Engineer: The target is the response regulator PleD from Planctomycetia, possibly a single domain of it.

Target sequence: MHFEPTVLVVEDDDAIRHGTAMRLNFNGYKVLTANDGEQGTQLAGQHFPDLILMDIRMPRMDGLTALSLLQQDPRTKDIPVIMISASPGDQEKSLECGAKFFLTKPVPNGSMMAAIESALSVPQI

Starting nanobody, numbered sequentially: QVQLVESGGRLVQTGGSLRLSCAASGDTLSNYIVGWFRQAPGKEREFVAAIIWSIGYAYYADSVAGRFTISRDNAKNTVALQMNSLKPEDTAIYYCAAHDESSPDFDFDYWGQGTQVTVSS

Backbone model:
Amino acid sequence: MHFEPTVLVVEDDDAIRHGTAMRLNFNGYKVLTANDGEQGTQLAGQHFPDLILMDIRMPRMDGLTALSLLQQDPRTKDIPVIMISASPGDQEKSLECGAKFFLTKPVPNGSMMAAIESALSVPQI
Amino acid sequence: QVQLVESGGRLVQTGGSLRLSCAASGDTLSNYIVGWFRQAPGKEREFVAAIIWSIGYAYYADSVAGRFTISRDNAKNTVALQMNSLKPEDTAIYYCAAHDESSPDFDFDYWGQGTQVTVSS
Repeated sequence: MHFEPTVLVVEDDDAIRHGTAMRLNFNGYKVLTANDGEQGTQLAGQHFPDLILMDIRMPRMDGLTALSLLQQDPRTKDIPVIMISASPGDQEKSLECGAKFFLTKPVPNGSMMAAIESALSVPQI
Repeated sequence: QVQLVESGGRLVQTGGSLRLSCAASGDTLSNYIVGWFRQAPGKEREFVAAIIWSIGYAYYADSVAGRFTISRDNAKNTVALQMNSLKPEDTAIYYCAAHDESSPDFDFDYWGQGTQVTVSS
């Protein structure tokens, strides 16, 4: 039996969102896509993905706001979130808000895949 | 609902070139990601190339990068795959497939029947 984890990609840039989705899909992940934080939190609450890749700077609802909403909801608070930003200065805030990892753009494919594998492999107590 | 038909597959010699075409009907491809996949006998279907129609970005599997080129023709509502420097490993049935960009569920839901490419030694 193959485990096919579901990854939700939240990204407002069409090329980045779809390119990321294709790369994940071709590496064995089922993928959902959202174009802002509001759609991202909605899809997380409807589909319960195994992991979320979340860009910070998006129109309407940014990624940090979306992370906060996910953390407040008992149905989604345990979903690991990897935050992605062009600004390394966003790292401390992201981790303080509950992100599992933080990646600085541009994110090489190998680094993205390694972070996802690590986030999905969190040890159980 | 988009319907896809591939054409252009045939027997070619190693080192040769071949151009595949995917014609769409029932919808325009302007809101789709269109891809090529292939399946060799006894193997799983694998990704070859894809293009995001709206913005023209193309993506390629490592095994074909630099040898294959995917392109779109808006007037003909077609996607083409130009295959150069063909190797026996490229022998497969090639499928055209499409994903509707408006769907949050990323999946290639629409598939053609496939066209056979055979590369002889």

Analyst: Every structure and every verdict on binding here is computed, not measured.

Engineer: The first candidate is Y59R. The binder's CDR2 Tyr59 hydrogen-bonds to the backbone of target Ala15 and rests against target Gly19 and Met22. Does the swap favour or disfavour binding?

Analyst: It is predicted to disfavour binding, and no reliable pose emerges. A flexible, charged arginine probably cannot replace a ring that both covers the target's helix and anchors a hydrogen bond.

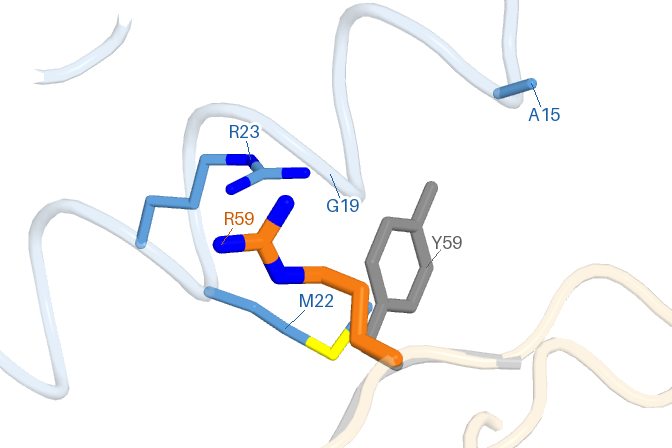
Y59R superposed on the parent's pose, with the old side chain gray, the new one orange, and target Ala15, Gly19, Met22 and Arg23 blue. Each close-up shows one of several predicted models, with close polar atoms joined by dashes; a bond that most other predictions lack is treated as absent in the text.

Engineer: In CDR3, Phe108 packs against target Phe26. Is F108I a gain or a loss?

Analyst: Seemingly a loss, with no dependable placement in the model. Isoleucine is still hydrophobic, so the target's ring may need the reach or flat face of an aromatic partner.

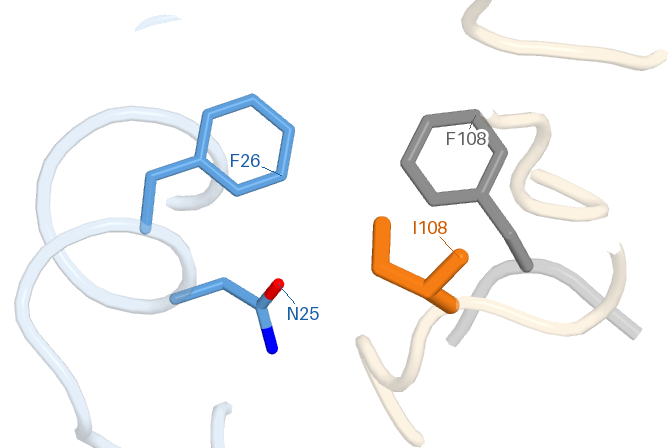
F108I beside target Asn25 and Phe26.

Engineer: CDR3 Ser103 only grazes target Thr33. True or false: S103L binds less tightly than the parent.

Analyst: True, by prediction, and the binding mode becomes uncertain. So faint a contact explains little, though a bulky leucine might disturb the loop.

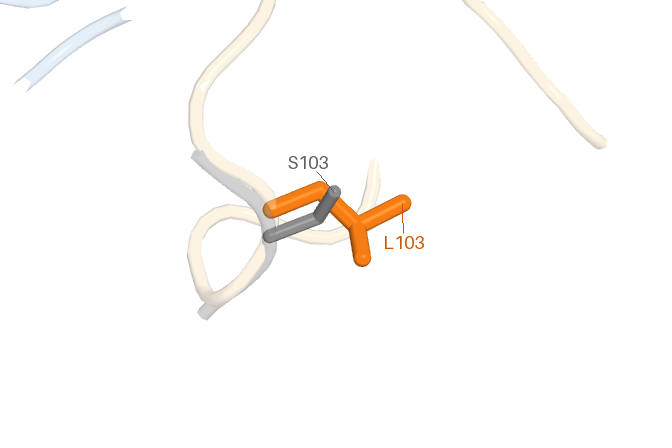
S103L superposed on the parent's pose, with no target residue near enough to draw.

Engineer: Ala50 in CDR2 sits against target Met22. Is A50E a stronger binder?

Analyst: No, it is predicted to be weaker, and it finds no convincing pose. Burying a carboxylate against methionine would cost hydration with no charged partner to repay it.

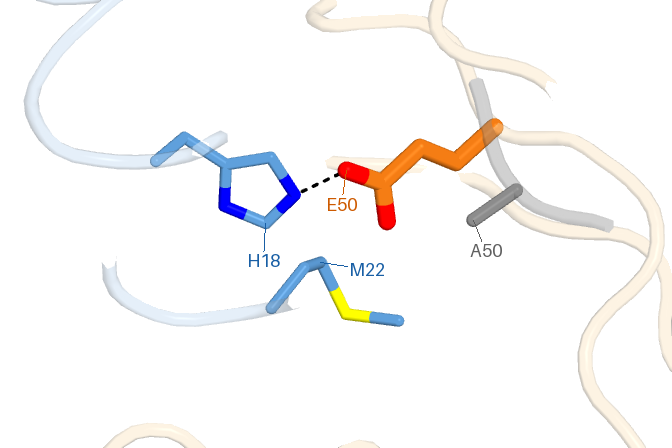
A50E with target His18 and Met22.

Engineer: Take the same alanine, against the same methionine. Is A50L deleterious?

Analyst: No, it is computed to be about neutral, so the parent stays. Leu50 keeps the contact, and the binder's Phe47 now reaches target Met22 too. The site apparently tolerates extra nonpolar bulk without rewarding it.

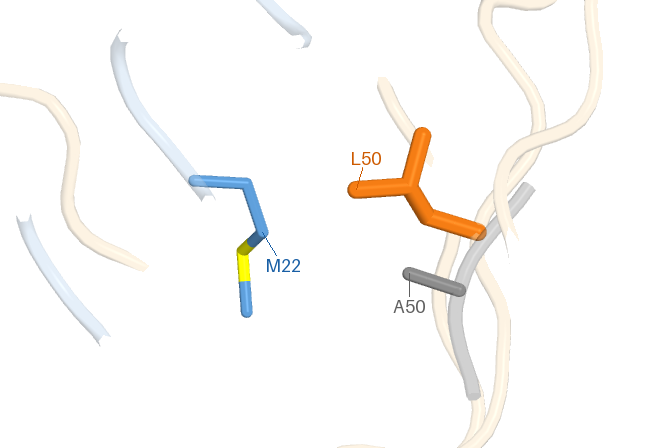
A50L next to target Met22.

Engineer: CDR3 Phe106 contacts target Ala21, Met22, Asn25 and Val31, and makes a backbone-to-backbone hydrogen bond with that valine. Judge F106V: does binding drop?

Analyst: Yes, predicted binding drops, and the complex cannot be placed with confidence. Valine has the same backbone groups, but is probably too short to fill the space between the target's helix and strand.

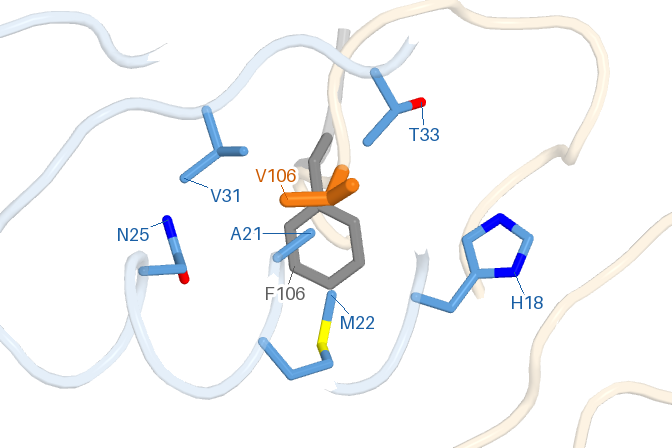
F106V among target His18, Ala21, Met22, Asn25, Val31 and Thr33.

Engineer: Back to the binder's Ser103, which brushes target Thr33. Does S103G favour or disfavour binding?

Analyst: It does neither in the prediction, and we keep the serine. The pose changes, with Gly103 just brushing target Asn109, so the tie does not show that glycine suits the original arrangement.

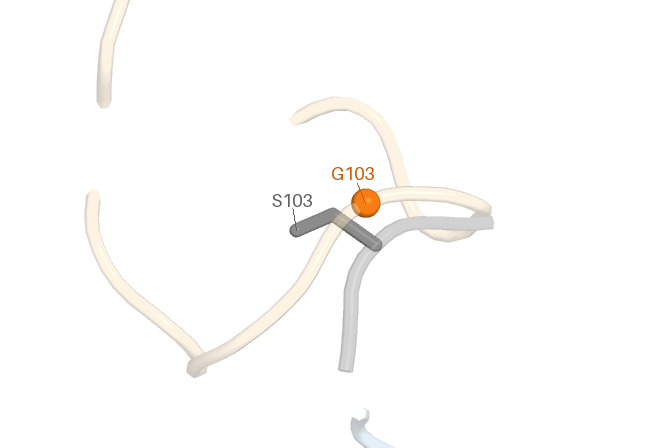
S103G with the parent laid onto the new pose and no target residue within drawing range.

Engineer: Ile52 in CDR2 lies against target His18. Would you call I52Y a gain or a loss?

Analyst: A predicted loss, with no trustworthy pose. The larger, rigid ring may not fit where isoleucine meets the helix.

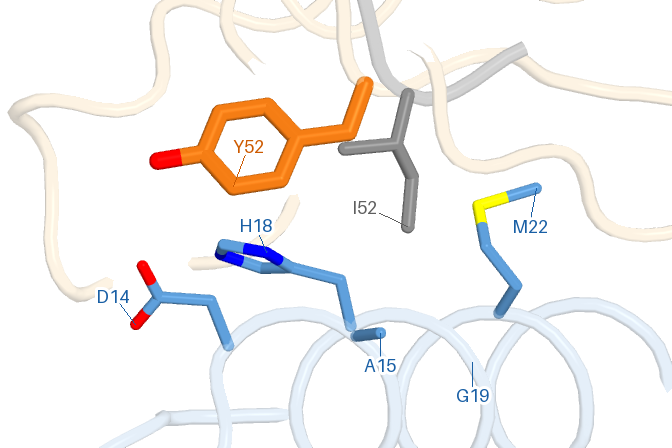
I52Y with target Asp14, Ala15, His18, Gly19 and Met22.

Engineer: True or false: I52K, replacing that same partner of target His18, binds less tightly than the parent.

Analyst: True, it is expected to bind less tightly, and its placement is also uncertain. Any attraction to nearby target Asp14 seems insufficient. Taken with tyrosine, this suggests the position prefers a compact, nonpolar side chain.

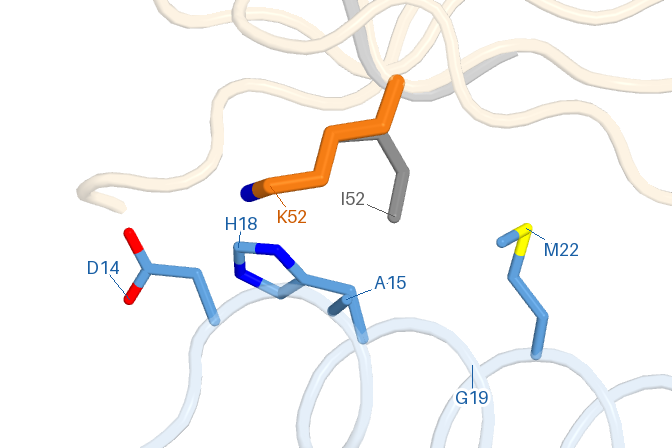
I52K superposed on the parent's pose, near target Asp14, Ala15, His18, Gly19 and Met22.

Engineer: CDR2 Tyr57 packs against target Ala15. Is Y57T a stronger binder?

Analyst: Yes, much stronger by prediction, and it becomes the parent. Thr57 makes only slight contact with that alanine, and the binder's Glu101 stops packing against target His18. Reduced contact does not explain the gain; perhaps removing the large ring lets CDR2 settle more comfortably.

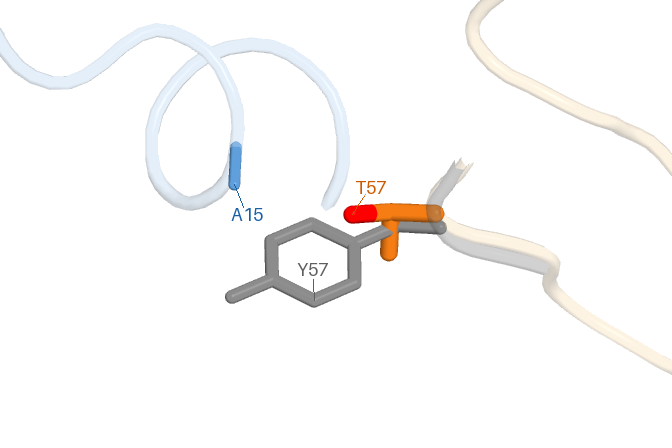
Y57T beside target Ala15.

Engineer: In the same loop, Ile55 also leans on target Ala15. Is I55N deleterious?

Analyst: Yes, it is modelled as deleterious. Asn55 scarcely reaches the alanine, and a polar amide is likely a poor match for its methyl group. The binder's Glu101 regains target His18 and moves clear of the like-charged target Asp14, but that does not rescue it.

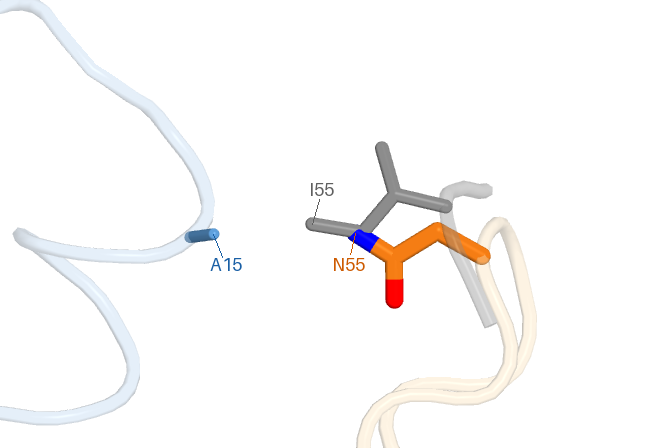
I55N near target Ala15.

Engineer: Judge I55V, at that same contact with target Ala15: does binding drop?

Analyst: Yes, it drops in the prediction. Val55 holds no lasting contact with the target, although the binder's Glu101 again picks up target His18. Both replacements loosen the contact at position 55, so isoleucine's nonpolar reach probably matters.

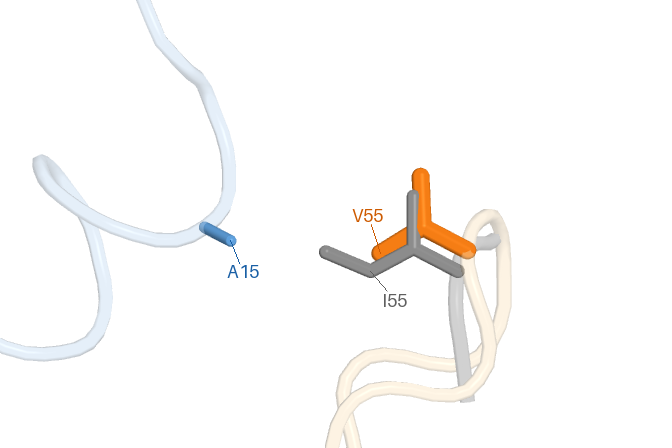
I55V with target Ala15.

Engineer: CDR3 Asp105 rests on target Leu32. Does D105E favour or disfavour binding?

Analyst: It strongly favours predicted binding, and joins Y57T in the parent. Glu105 still rests on the leucine, and the binder's Glu101 is no longer close to target Asp14. The extra methylene may pack better while giving the charge more freedom. Less repulsion could help too, but I55N had that relief and still lost, so the cause is unsettled.

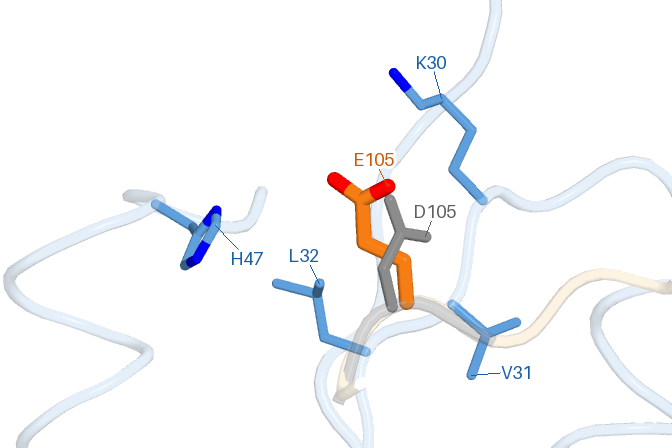
D105E with target Lys30, Val31, Leu32 and His47.

Engineer: In this parent, CDR1 Ile33 packs against target His18. Is I33L a gain or a loss?

Analyst: A predicted gain, and it is carried forward. Leu33 touches both His18 and Met22 on the target, and the binder's Phe47 also reaches that methionine. Leucine branches farther from the backbone, which may help it span the two helix residues.

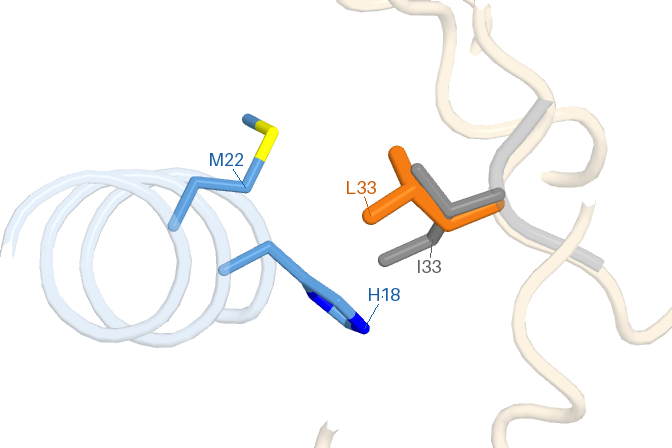
I33L beside target His18 and Met22.

Engineer: The binder's Phe106 still contacts target Ala21, Met22, Asn25 and Val31, with its backbone bond intact. True or false: F106V binds less tightly than the current parent.

Analyst: True, far less tightly by prediction, and again no credible pose forms. The improvements elsewhere do not seem to compensate for losing this ring.

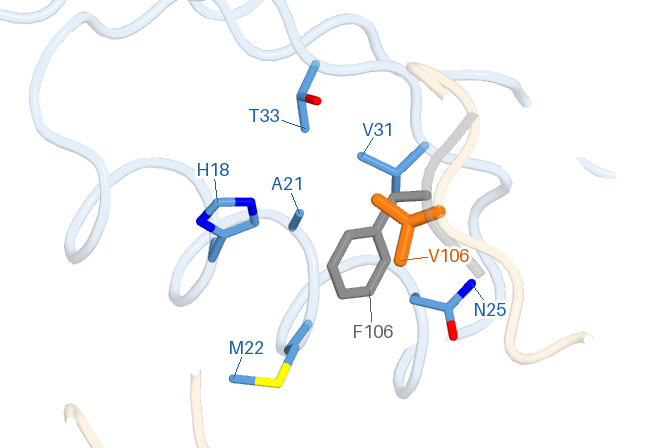
F106V in the updated parent, with target His18, Ala21, Met22, Asn25, Val31 and Thr33.

Engineer: Asp107 in CDR3 lightly touches target Asn25. Is D107G a stronger binder?

Analyst: No, it is computed to be roughly equivalent, and the aspartate stays. Gly107 has no consistent contact with the target, so the original touch probably contributes little.

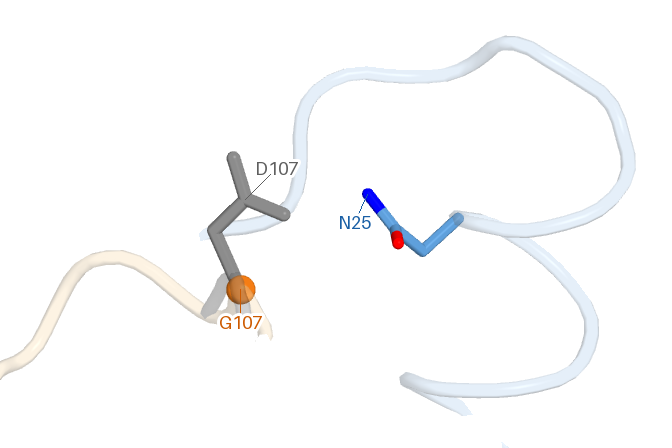
D107G near target Asn25.

Engineer: The binder's Leu33 spans target His18 and Met22. Is L33V deleterious?

Analyst: Yes, the prediction finds it deleterious. Val33 keeps the histidine but loses the methionine, and a new contact between the binder's Phe106 and target His18 does not make up for it. Like the isoleucine that leucine replaced, valine branches close to the backbone and seems less able to cover both.

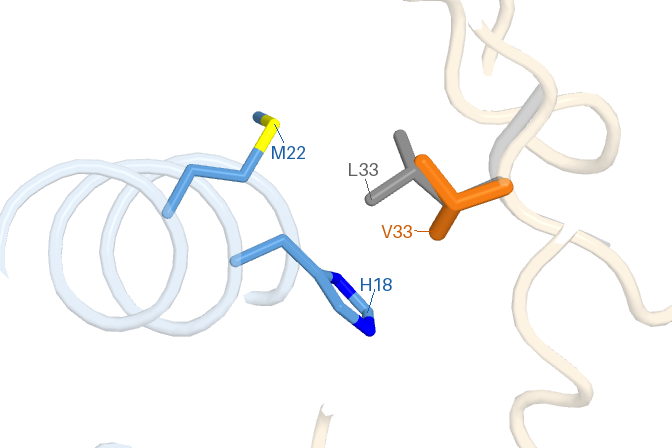
L33V with target His18 and Met22.

Engineer: Which design comes out best overall?

Analyst: The one carrying I33L/Y57T/D105E. It is predicted to bind far better than the starting nanobody, with a confidently modelled interface.

Its sequence: QVQLVESGGRLVQTGGSLRLSCAASGDTLSNYLVGWFRQAPGKEREFVAAIIWSIGTAYYADSVAGRFTISRDNAKNTVALQMNSLKPEDTAIYYCAAHDESSPEFDFDYWGQGTQVTVSS

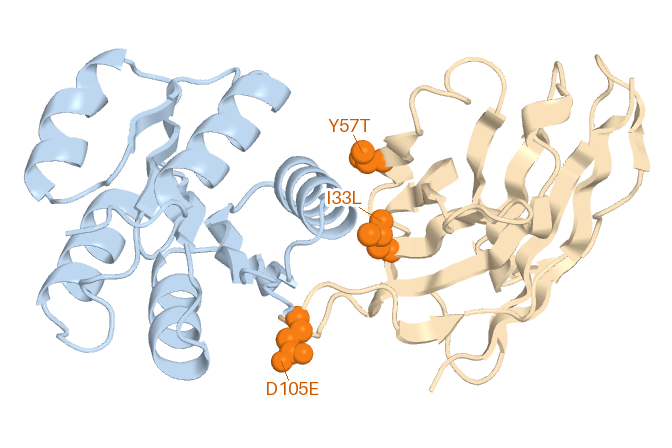
The whole final complex, with the target pale blue, the binder pale orange and the side chains changed by I33L/Y57T/D105E as orange spheres.

Engineer: What does this target want from a binder?

Analyst: The predictions favour nonpolar cover over the target's helix from Ala15 to Phe26, centred on Met22. That calls for leucine at binder position 33 and an uncharged, nonpolar residue at 50, with isoleucines at 52 and 55 toward the His18 and Ala15 end. Threonine suits 57 much better than tyrosine.

They also favour the binder's aromatics: Tyr59 with its hydrogen bond, Phe106 between helix and strand, and Phe108 against target Met22 and Phe26. Framework Phe37 and Phe47 meet target Phe26 as well, though neither is varied. Along the target's strand, binder Pro104 and Phe106 make backbone hydrogen bonds to Thr33 and Val31, and glutamate is preferred to aspartate at binder position 105, over target Leu32.

On the binder, the predictions argue against charge at 50, 52 or 59, extra bulk at 52 or 103, shorter side chains at 33 or 55, and trading the rings at 106 or 108 for smaller aliphatic groups.